Researcher: The target is a transcriptional antiterminator from Gammaproteobacteria, possibly a single domain of it: MTSHISCDAHDYFEIVCMRRSLIKVTTYNNQEYKGVPYSIDIIERKERLKIETYKGSESILLIDIIKLEAIGNKVTAHNFCVEW

The starting binder is a nanobody, numbered sequentially along its chain: QVQLQESGGGLVQAGGSLRLSCAASGHTSSIYAMGWFRQAPGKEREFVGAIRMSSRIRSYADSVKDRFTISRDNAKNTVYLEMNNLKPEDTAVYYCAAITRRVIFPSDASGWDYWGQGTQVTVSS

Predicted structure:
Amino acid sequence: MTSHISCDAHDYFEIVCMRRSLIKVTTYNNQEYKGVPYSIDIIERKERLKIETYKGSESILLIDIIKLEAIGNKVTAHNFCVEW
Amino acid sequence: QVQLQESGGGLVQAGGSLRLSCAASGHTSSIYAMGWFRQAPGKEREFVGAIRMSSRIRSYADSVKDRFTISRDNAKNTVYLEMNNLKPEDTAVYYCAAITRRVIFPSDASGWDYWGQGTQVTVSS
């Protein structure tokens, strides 16, 4: 498995950050993070999703994420579920 | 020119499982994604799920995301829809579809280029 995600997968993260969507991400070890994403940062050559959760800001490696859900949006087309 | 053939529909009891198949033929190298839509009587055709052929990214409608799984045969242009914990509201004609250009959000049926004939799924209570 490579250390980067596909261009298709990356687009979803950029979009939810731009929209400030409420999301739930699931990592490969079945950890779940729910909150509002605000940026994708590159730290030590690795992309990380920055998300504001009820417990504060979290930073999650994009390569660790296996599922992204955008939820609760009034515009139905902005809600989605993708996994990889 | 791409042709799609669904199989696997039928009658199943609520709580049951069913697996649909869709085989693509023709100019299959041009296919970006394959997916499933469904249409219940008196309702509009709705998105169920899709898989990107190259990246294998899978998308699902909210109503099915914890119960349905889309997969692809590695050696063939066949896509599967595994439906678990079926409910009467899943009763519909299921259509396989294919699109030949990149799309980020596949939920709009108007963007899909090729369609199968449909297969009936009936879930009894």
């Amino acid at each position: 498995m490579t250390s980067h995600i596909s261009c298709d997968a990356h687009d979803y993260f950029e979009i939810v950050c731009m929209r400030r969507s409420l999301i739930k991400v699931t990592t490969y070890n079945n950890q779940e993070y729910k909150g509002v994403p605000y940026s994708i940062d590159i730290i030590e050559r690795k992309e990380r999703l920055k998300i504001e959760t009820y417990k504060g800001s979290e930073s999650i490696l994009l390569i660790d994420i296996i599922k992204l859900e955008a939820i609760g949006n009034k515009v139905t087309a902005h809600n989605f579920c993708v996994e990889w | 020119q791409v042709q799609l053939q669904e199989s696997g529909g039928g009658l199943v009891q609520a709580g049951g499982s069913l697996r649909l198949s869709c085989a693509a033929s023709g100019h299959t190298s041009s296919i970006y994604a394959m997916g499933w839509f469904r249409q219940a009587p008196g309702k509009e055709r709705e998105f169920v799920g899709a898989i990107r052929m190259s990246s294998r990214i899978r998308s699902y409608a909210d109503s099915v995301k914890d119960r349905f799984t889309i997969s692809r045969d590695n050696a063939k242009n066949t896509v599967y829809l595994e439906m678990n914990n079926l409910k009467p509201e899943d009763t519909a004609v299921y259509y396989c579809a294919a699109i030949t250009r990149r799309v980020i959000f596949p939920s709009d049926a108007s963007g899909w280029d090729y369609w199968g004939q449909g297969t009936q799924v009936t879930v009894s209570s």

All structures and binding outcomes here are predictions, with no measurements behind them.

Should the binder mutant p.Ile104Glu bind worse than the starting design?

Modeller: Yes, it is predicted to be far worse. Ile104, in CDR3, rests against the target's Asp11, Tyr12 and Ile15, and its backbone hydrogen-bonds to Tyr12. The mutant has no reliable placement, plausibly because glutamate removes a nonpolar surface and brings negative charge beside Asp11.

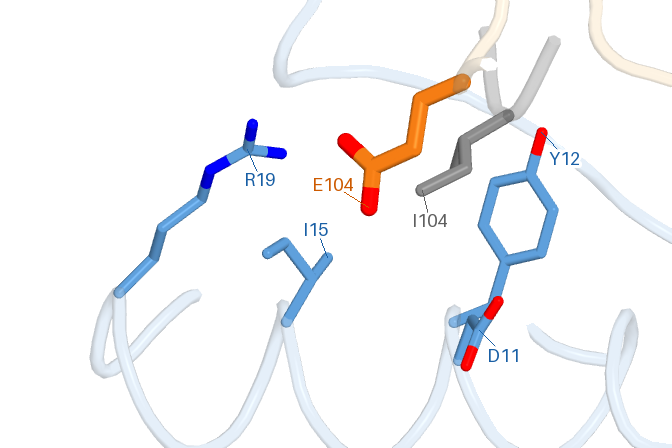
Binder mutation p.Ile104Glu near target Asp11, Tyr12, Ile15 and Arg19, with the old side chain gray, the new one orange and target residues blue. The close-ups each come from a single predicted structure, whose polar contacts are dashed; the text follows the consensus of the predictions, so the two can differ.

Researcher: Does combining p.Ser59Gly, p.Arg102Lys and p.Ile104Val give tighter binding?

Modeller: No, predicted binding is much weaker. The binder's Ser59, in CDR2, only grazes the target, while Arg102, in CDR3, forms salt bridges with target Asp8 and Asp11. These changes and the smaller side chain at 104 leave no dependable complex, and the blame can't be divided.

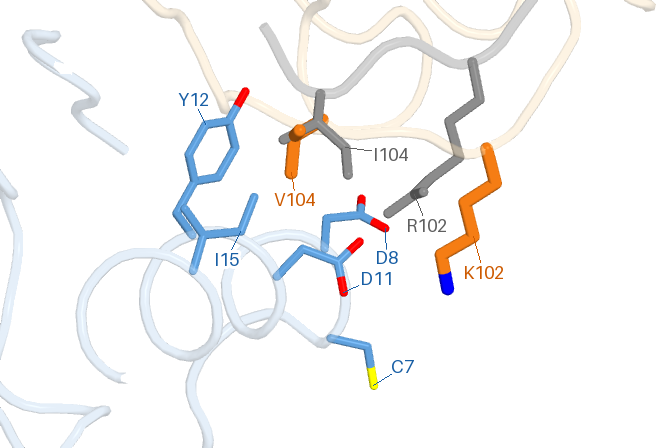
Mutations p.Ile104Val and p.Arg102Lys near target Asp8, Asp11, Tyr12 and Ile15.

Researcher: How would you describe the impact of p.Arg58Ser?

Modeller: Most likely strongly negative. Arg58, in CDR2, pairs backbone to backbone with the target's strand residue Glu83, lies against it and forms a salt bridge with it. With serine the binding mode is unresolved, suggesting that the long, charged side chain matters too.

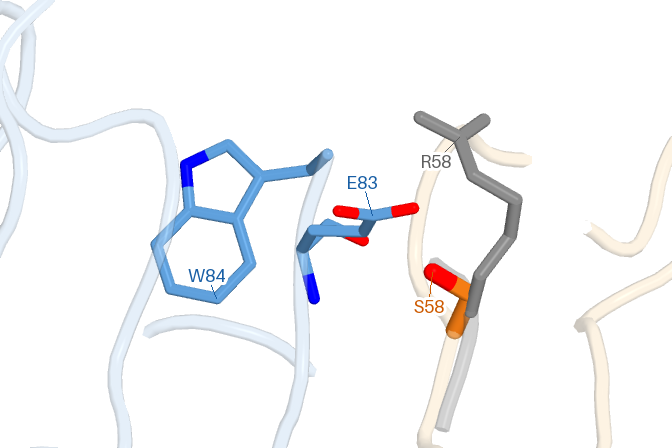
Mutation p.Arg58Ser, laid onto the earlier design's pose, near target Glu83 and Trp84.

Researcher: Would p.Arg102His hurt the binder's grip?

Modeller: Yes, a large loss is expected, with no clear docking position. Histidine is shorter than arginine and mostly neutral, so it is probably a poor partner for the target's Asp8 and Asp11.

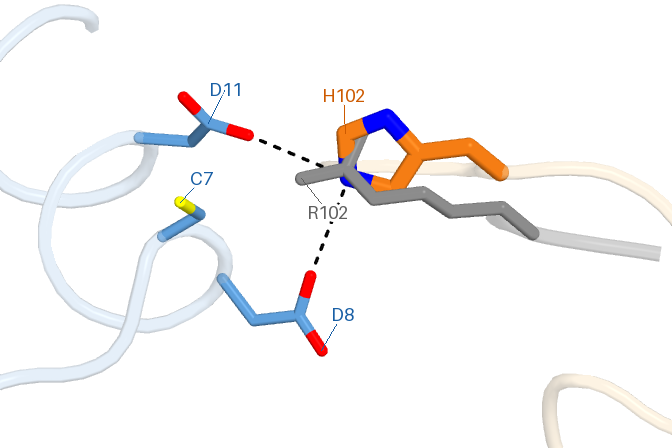
Mutation p.Arg102His near target Cys7, Asp8 and Asp11.

Researcher: Should I prioritize p.Ser59His?

Modeller: Yes, predicted binding rises, making this the best design so far. Serine just brushes the target's Tyr12, Cys81 and Val82. Histidine hydrogen-bonds to Tyr12 and nestles against Tyr12, Phe80 and Val82, apparently filling unused space. Elsewhere, binder Asp62 gains contact with target Asn79, though binder Tyr60 loses its hydrogen bond to Glu83.

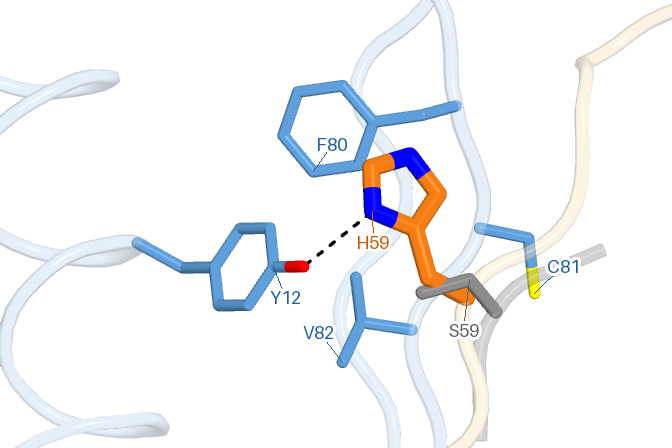
Mutation p.Ser59His near target Tyr12, Phe80, Cys81 and Val82.

Researcher: With His59 in place, is p.Arg58Tyr a stronger binder?

Modeller: No, it is predicted to be far weaker and has no trustworthy pose. Tyrosine offers bulk but cannot form the salt bridge with target Glu83. As with serine, the missing charge may be the problem.

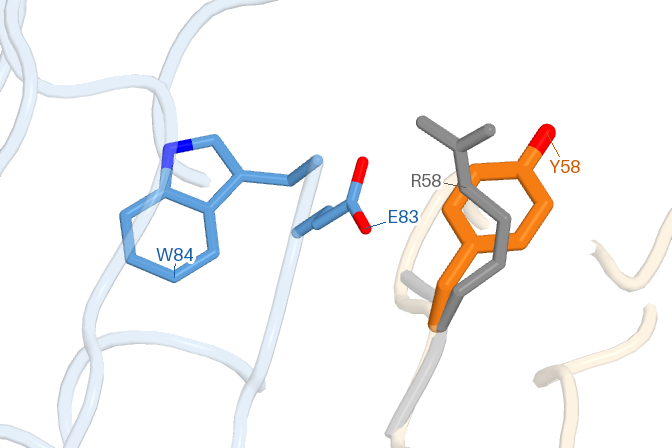
Mutation p.Arg58Tyr near target Glu83 and Trp84.

Researcher: Should p.Ile57Ala bind worse than the best design so far?

Modeller: Yes, far worse in the predictions. Ile57, in CDR2, lies against the target's Asp8, Ala9 and Trp84. The alanine mutant can't be placed with confidence, perhaps because it leaves a gap among these particular neighbours.

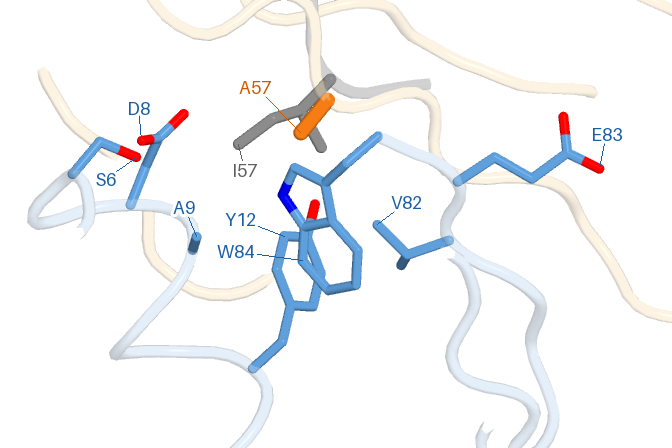
Mutation p.Ile57Ala near target Asp8, Ala9 and Trp84.

Researcher: Does the mutant with p.Arg52His, p.Ile57Ala and p.Ile104Pro bind more tightly?

Modeller: Yes, tighter binding is predicted, and it becomes the best design so far. His52, in CDR2, keeps arginine's contact with target Asp8 and Tyr12 and its hydrogen bond to Tyr12, but not its salt bridge to Asp8. Ala57 retains only Trp84. Pro104 still touches Asp11 but lacks the backbone hydrogen bond to Tyr12. Binder Tyr32 and Arg102 also lose their bonds to Asp8.

These losses don't explain the gain. Proline may stiffen CDR3, but no single mutation can take the credit. The effect of Ala57 evidently depends on its company.

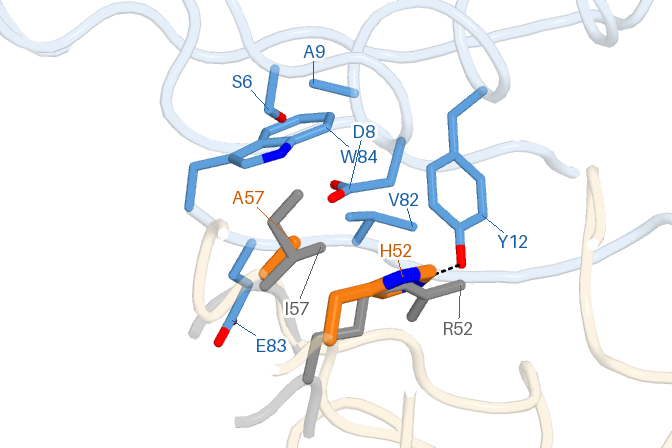
Mutations p.Ile57Ala and p.Arg52His near target Asp8, Ala9, Tyr12 and Trp84.

Researcher: Building on that, what is the impact of p.Phe105Leu?

Modeller: Negative, most likely. Phe105, in CDR3, sits against the target's Tyr12, Arg19 and Phe80. Leucine only skims Tyr12, and binder Pro104 loses contact with Asp11. The site seems to suit a flat ring that reaches both target aromatics.

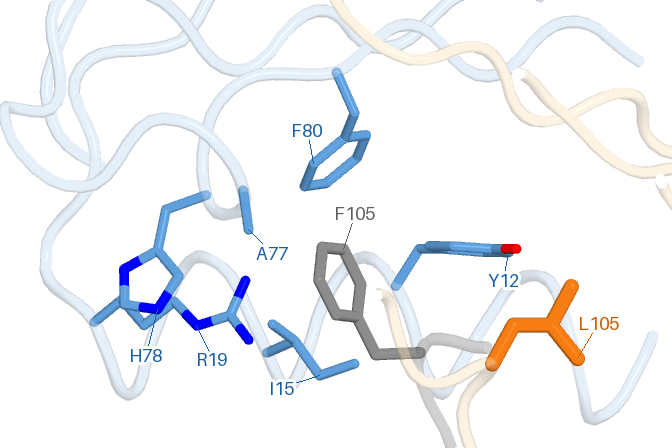
Mutation p.Phe105Leu near target Tyr12, Ile15, Arg19 and Phe80.

Researcher: Would p.Arg58Val, p.Arg102Lys and p.Phe105Trp together hurt the grip?

Modeller: Yes, the predicted weakening is large. Val58 keeps the backbone pairing with target Glu83 but loses the salt bridge. Lys102 keeps the Asp11 salt bridge but not arginine's contact with Cys7. Trp105 touches Arg19 and Phe80 while trading Tyr12 for Ile15, and binder Pro104 leaves Asp11. Any of these could contribute.

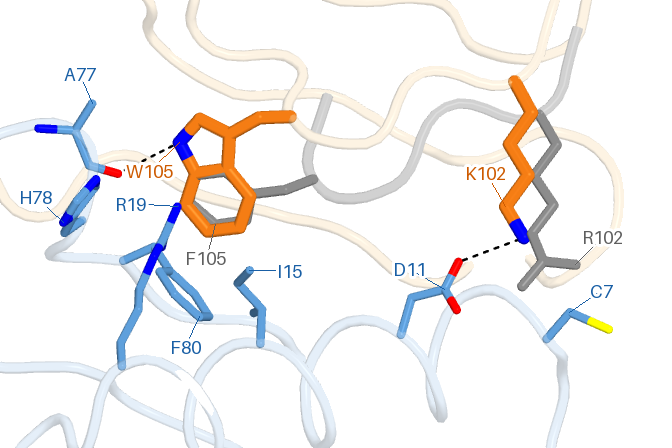
Mutations p.Phe105Trp and p.Arg102Lys near target Cys7, Asp11, Ile15, Arg19 and Phe80.

Researcher: Should I prioritize the combination of p.Arg102Lys, p.Pro104Ser and p.Phe105Leu?

Modeller: No, predicted binding falls. Lys102 makes no lasting contact, Ser104 only brushes target Asp11 and Ile15, and Leu105 hardly reaches Tyr12. Leu105 is unfavorable on its own, so this says little about the other two.

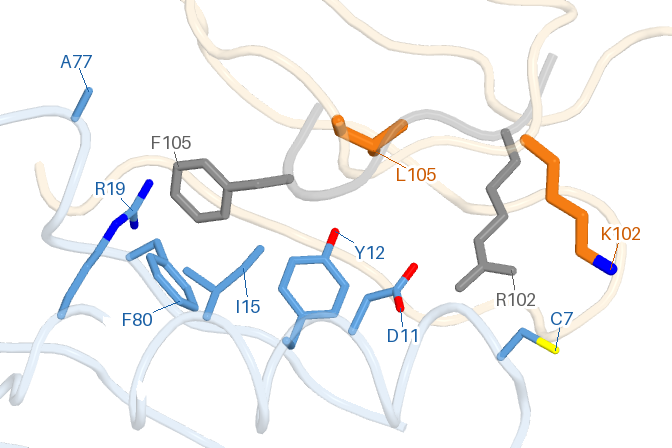
Mutations p.Phe105Leu and p.Arg102Lys near target Cys7, Asp11, Tyr12, Arg19 and Phe80.

Researcher: Is the mutant with p.His52Met, p.Ser55Asn and p.His59Val stronger?

Modeller: No, it is expected to be much weaker, with no convincing complex. Both histidines hydrogen-bond to target Tyr12, which methionine and valine side chains are ill suited to do. Ser55, also in CDR2, hydrogen-bonds to Asp8. Disrupting this polar network is a plausible cause, though the individual effects are unknown.

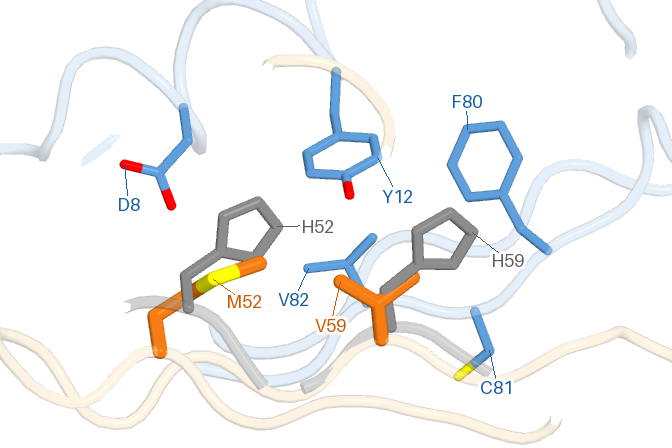
Mutations p.His59Val and p.His52Met near target Asp8, Tyr12, Phe80 and Val82.

Researcher: Should p.Arg58Pro bind worse than the best design so far?

Modeller: Yes, it is predicted to be far worse, and its placement is uncertain. Proline removes the positive charge, like the other replacements here. It also lacks a backbone NH, which could disrupt the pairing with target Glu83.

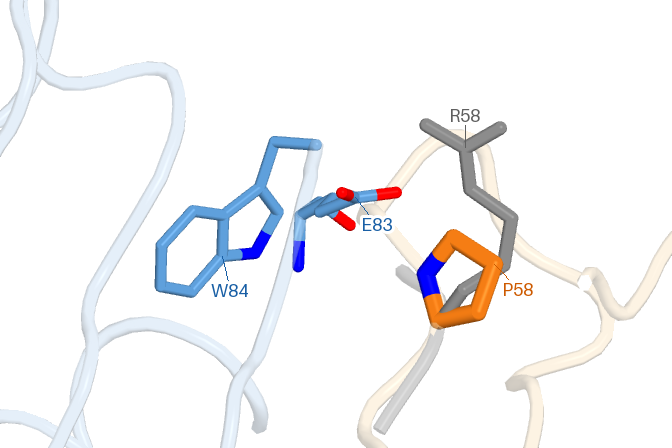
Mutation p.Arg58Pro, laid onto the earlier design's pose, near target Glu83 and Trp84.

Researcher: Does p.Ala109Pro bind more tightly?

Modeller: Yes, according to the predictions, so it becomes the best design so far. Neither alanine nor proline at this CDR3 position makes steady contact with the target, so contacts don't explain the gain. Proline may help hold the loop in its binding shape.

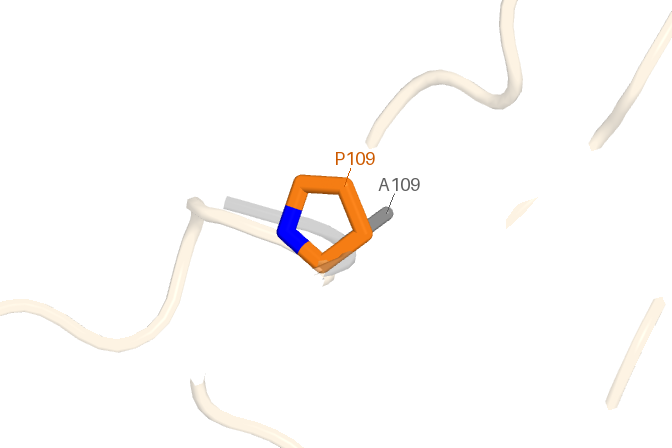
Mutation p.Ala109Pro, with no target residue close enough to be drawn.

Researcher: With Pro109 present, what is the impact of p.Phe105Leu?

Modeller: Most likely negative again, this time strongly. Leucine gives up target Arg19 and Phe80 and scarcely meets Tyr12. Binder Pro104 loses Asp11 and Pro106 loses Tyr12, although His52 gains a hydrogen bond to Asp8. The ring may help seat its loop neighbours.

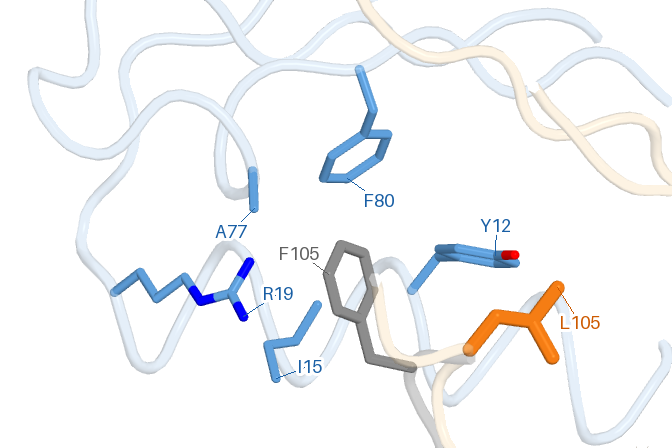
Mutation p.Phe105Leu near target Tyr12, Ile15, Arg19 and Phe80.

Researcher: Would p.Tyr32Asn hurt the grip?

Modeller: Yes, the predicted loss is large. Tyr32, in CDR1, has only glancing contact with target Asp8 and Asp11, and asparagine has no steady contact. But the binder's Arg102 also loses Cys7, Phe105 loses Arg19, and Pro106 loses Tyr12. This suggests that Tyr32 supports CDR3.

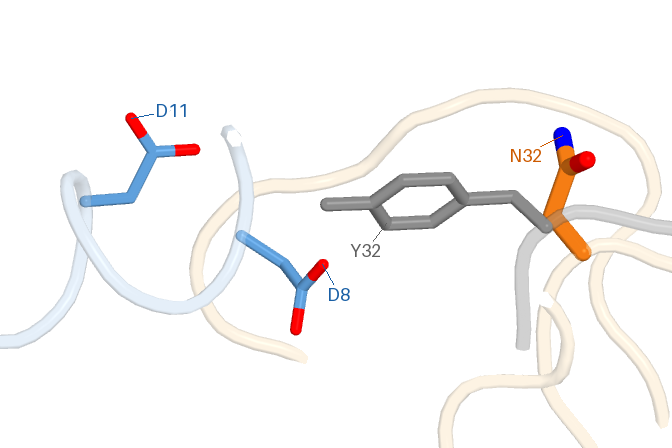
Mutation p.Tyr32Asn near target Asp8 and Asp11.

Researcher: Should I prioritize p.Pro106Leu?

Modeller: There is no particular reason to, as predicted binding is about the same. Pro106, in CDR3, leans on target Tyr12, which leucine only grazes. Binder Phe105 swaps Arg19 for Ile15, and Pro104 loses Asp11. The changes may roughly offset one another, and Pro106 stays.

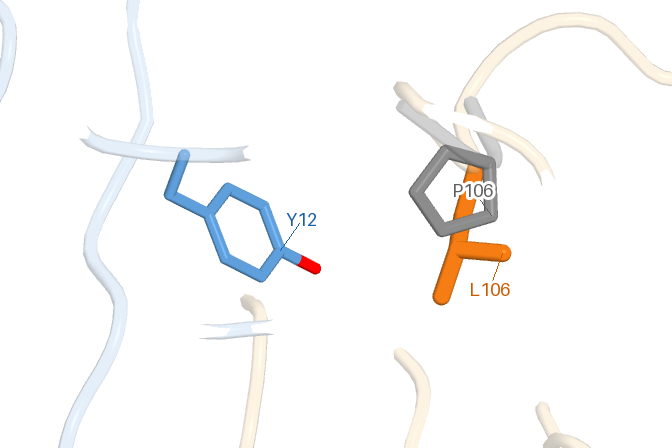
Mutation p.Pro106Leu near target Tyr12.

Researcher: Which design comes out best overall?

Modeller: The one carrying p.Arg52His, p.Ile57Ala, p.Ser59His, p.Ile104Pro and p.Ala109Pro. It is predicted to bind far better than the starting design, with moderate confidence in its interface.

Its sequence is: QVQLQESGGGLVQAGGSLRLSCAASGHTSSIYAMGWFRQAPGKEREFVGAIHMSSRARHYADSVKDRFTISRDNAKNTVYLEMNNLKPEDTAVYYCAAITRRVPFPSDPSGWDYWGQGTQVTVSS

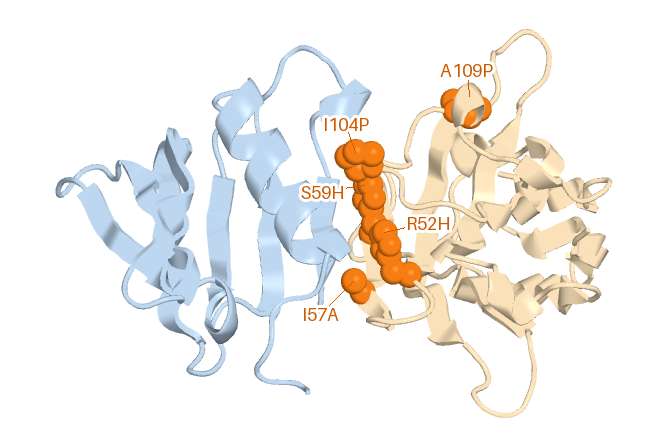
The whole final complex, with the target pale blue, the binder pale orange and side chains that differ from the start as orange spheres.

Researcher: What does this target want from a binder?

Modeller: The predictions favor surrounding the target's helical Tyr12 with rings. The binder's His52 and His59 hydrogen-bond to it, His59 also reaches Phe80 and Val82, and Phe105 spans Tyr12, Arg19 and Phe80. On the acidic part of the helix, binder Arg102 pairs with Asp11 and Ser55 hydrogen-bonds to Asp8.

Along the target's strands, binder Arg58 and Tyr60 pair their backbones with Glu83 and Cys81, and framework Lys65 forms a salt bridge with Glu69. Arginine is preferred at 58, although its salt bridge is not evident in the final model. Tyr32 and Pro109 appear to help indirectly, perhaps by shaping CDR3.

The predictions argue against replacing Arg58, and against asparagine at 32, histidine at 102, glutamate at 104 and leucine at 105. Ala57 is favored only alongside His52 and Pro104, so those mutations are best kept together.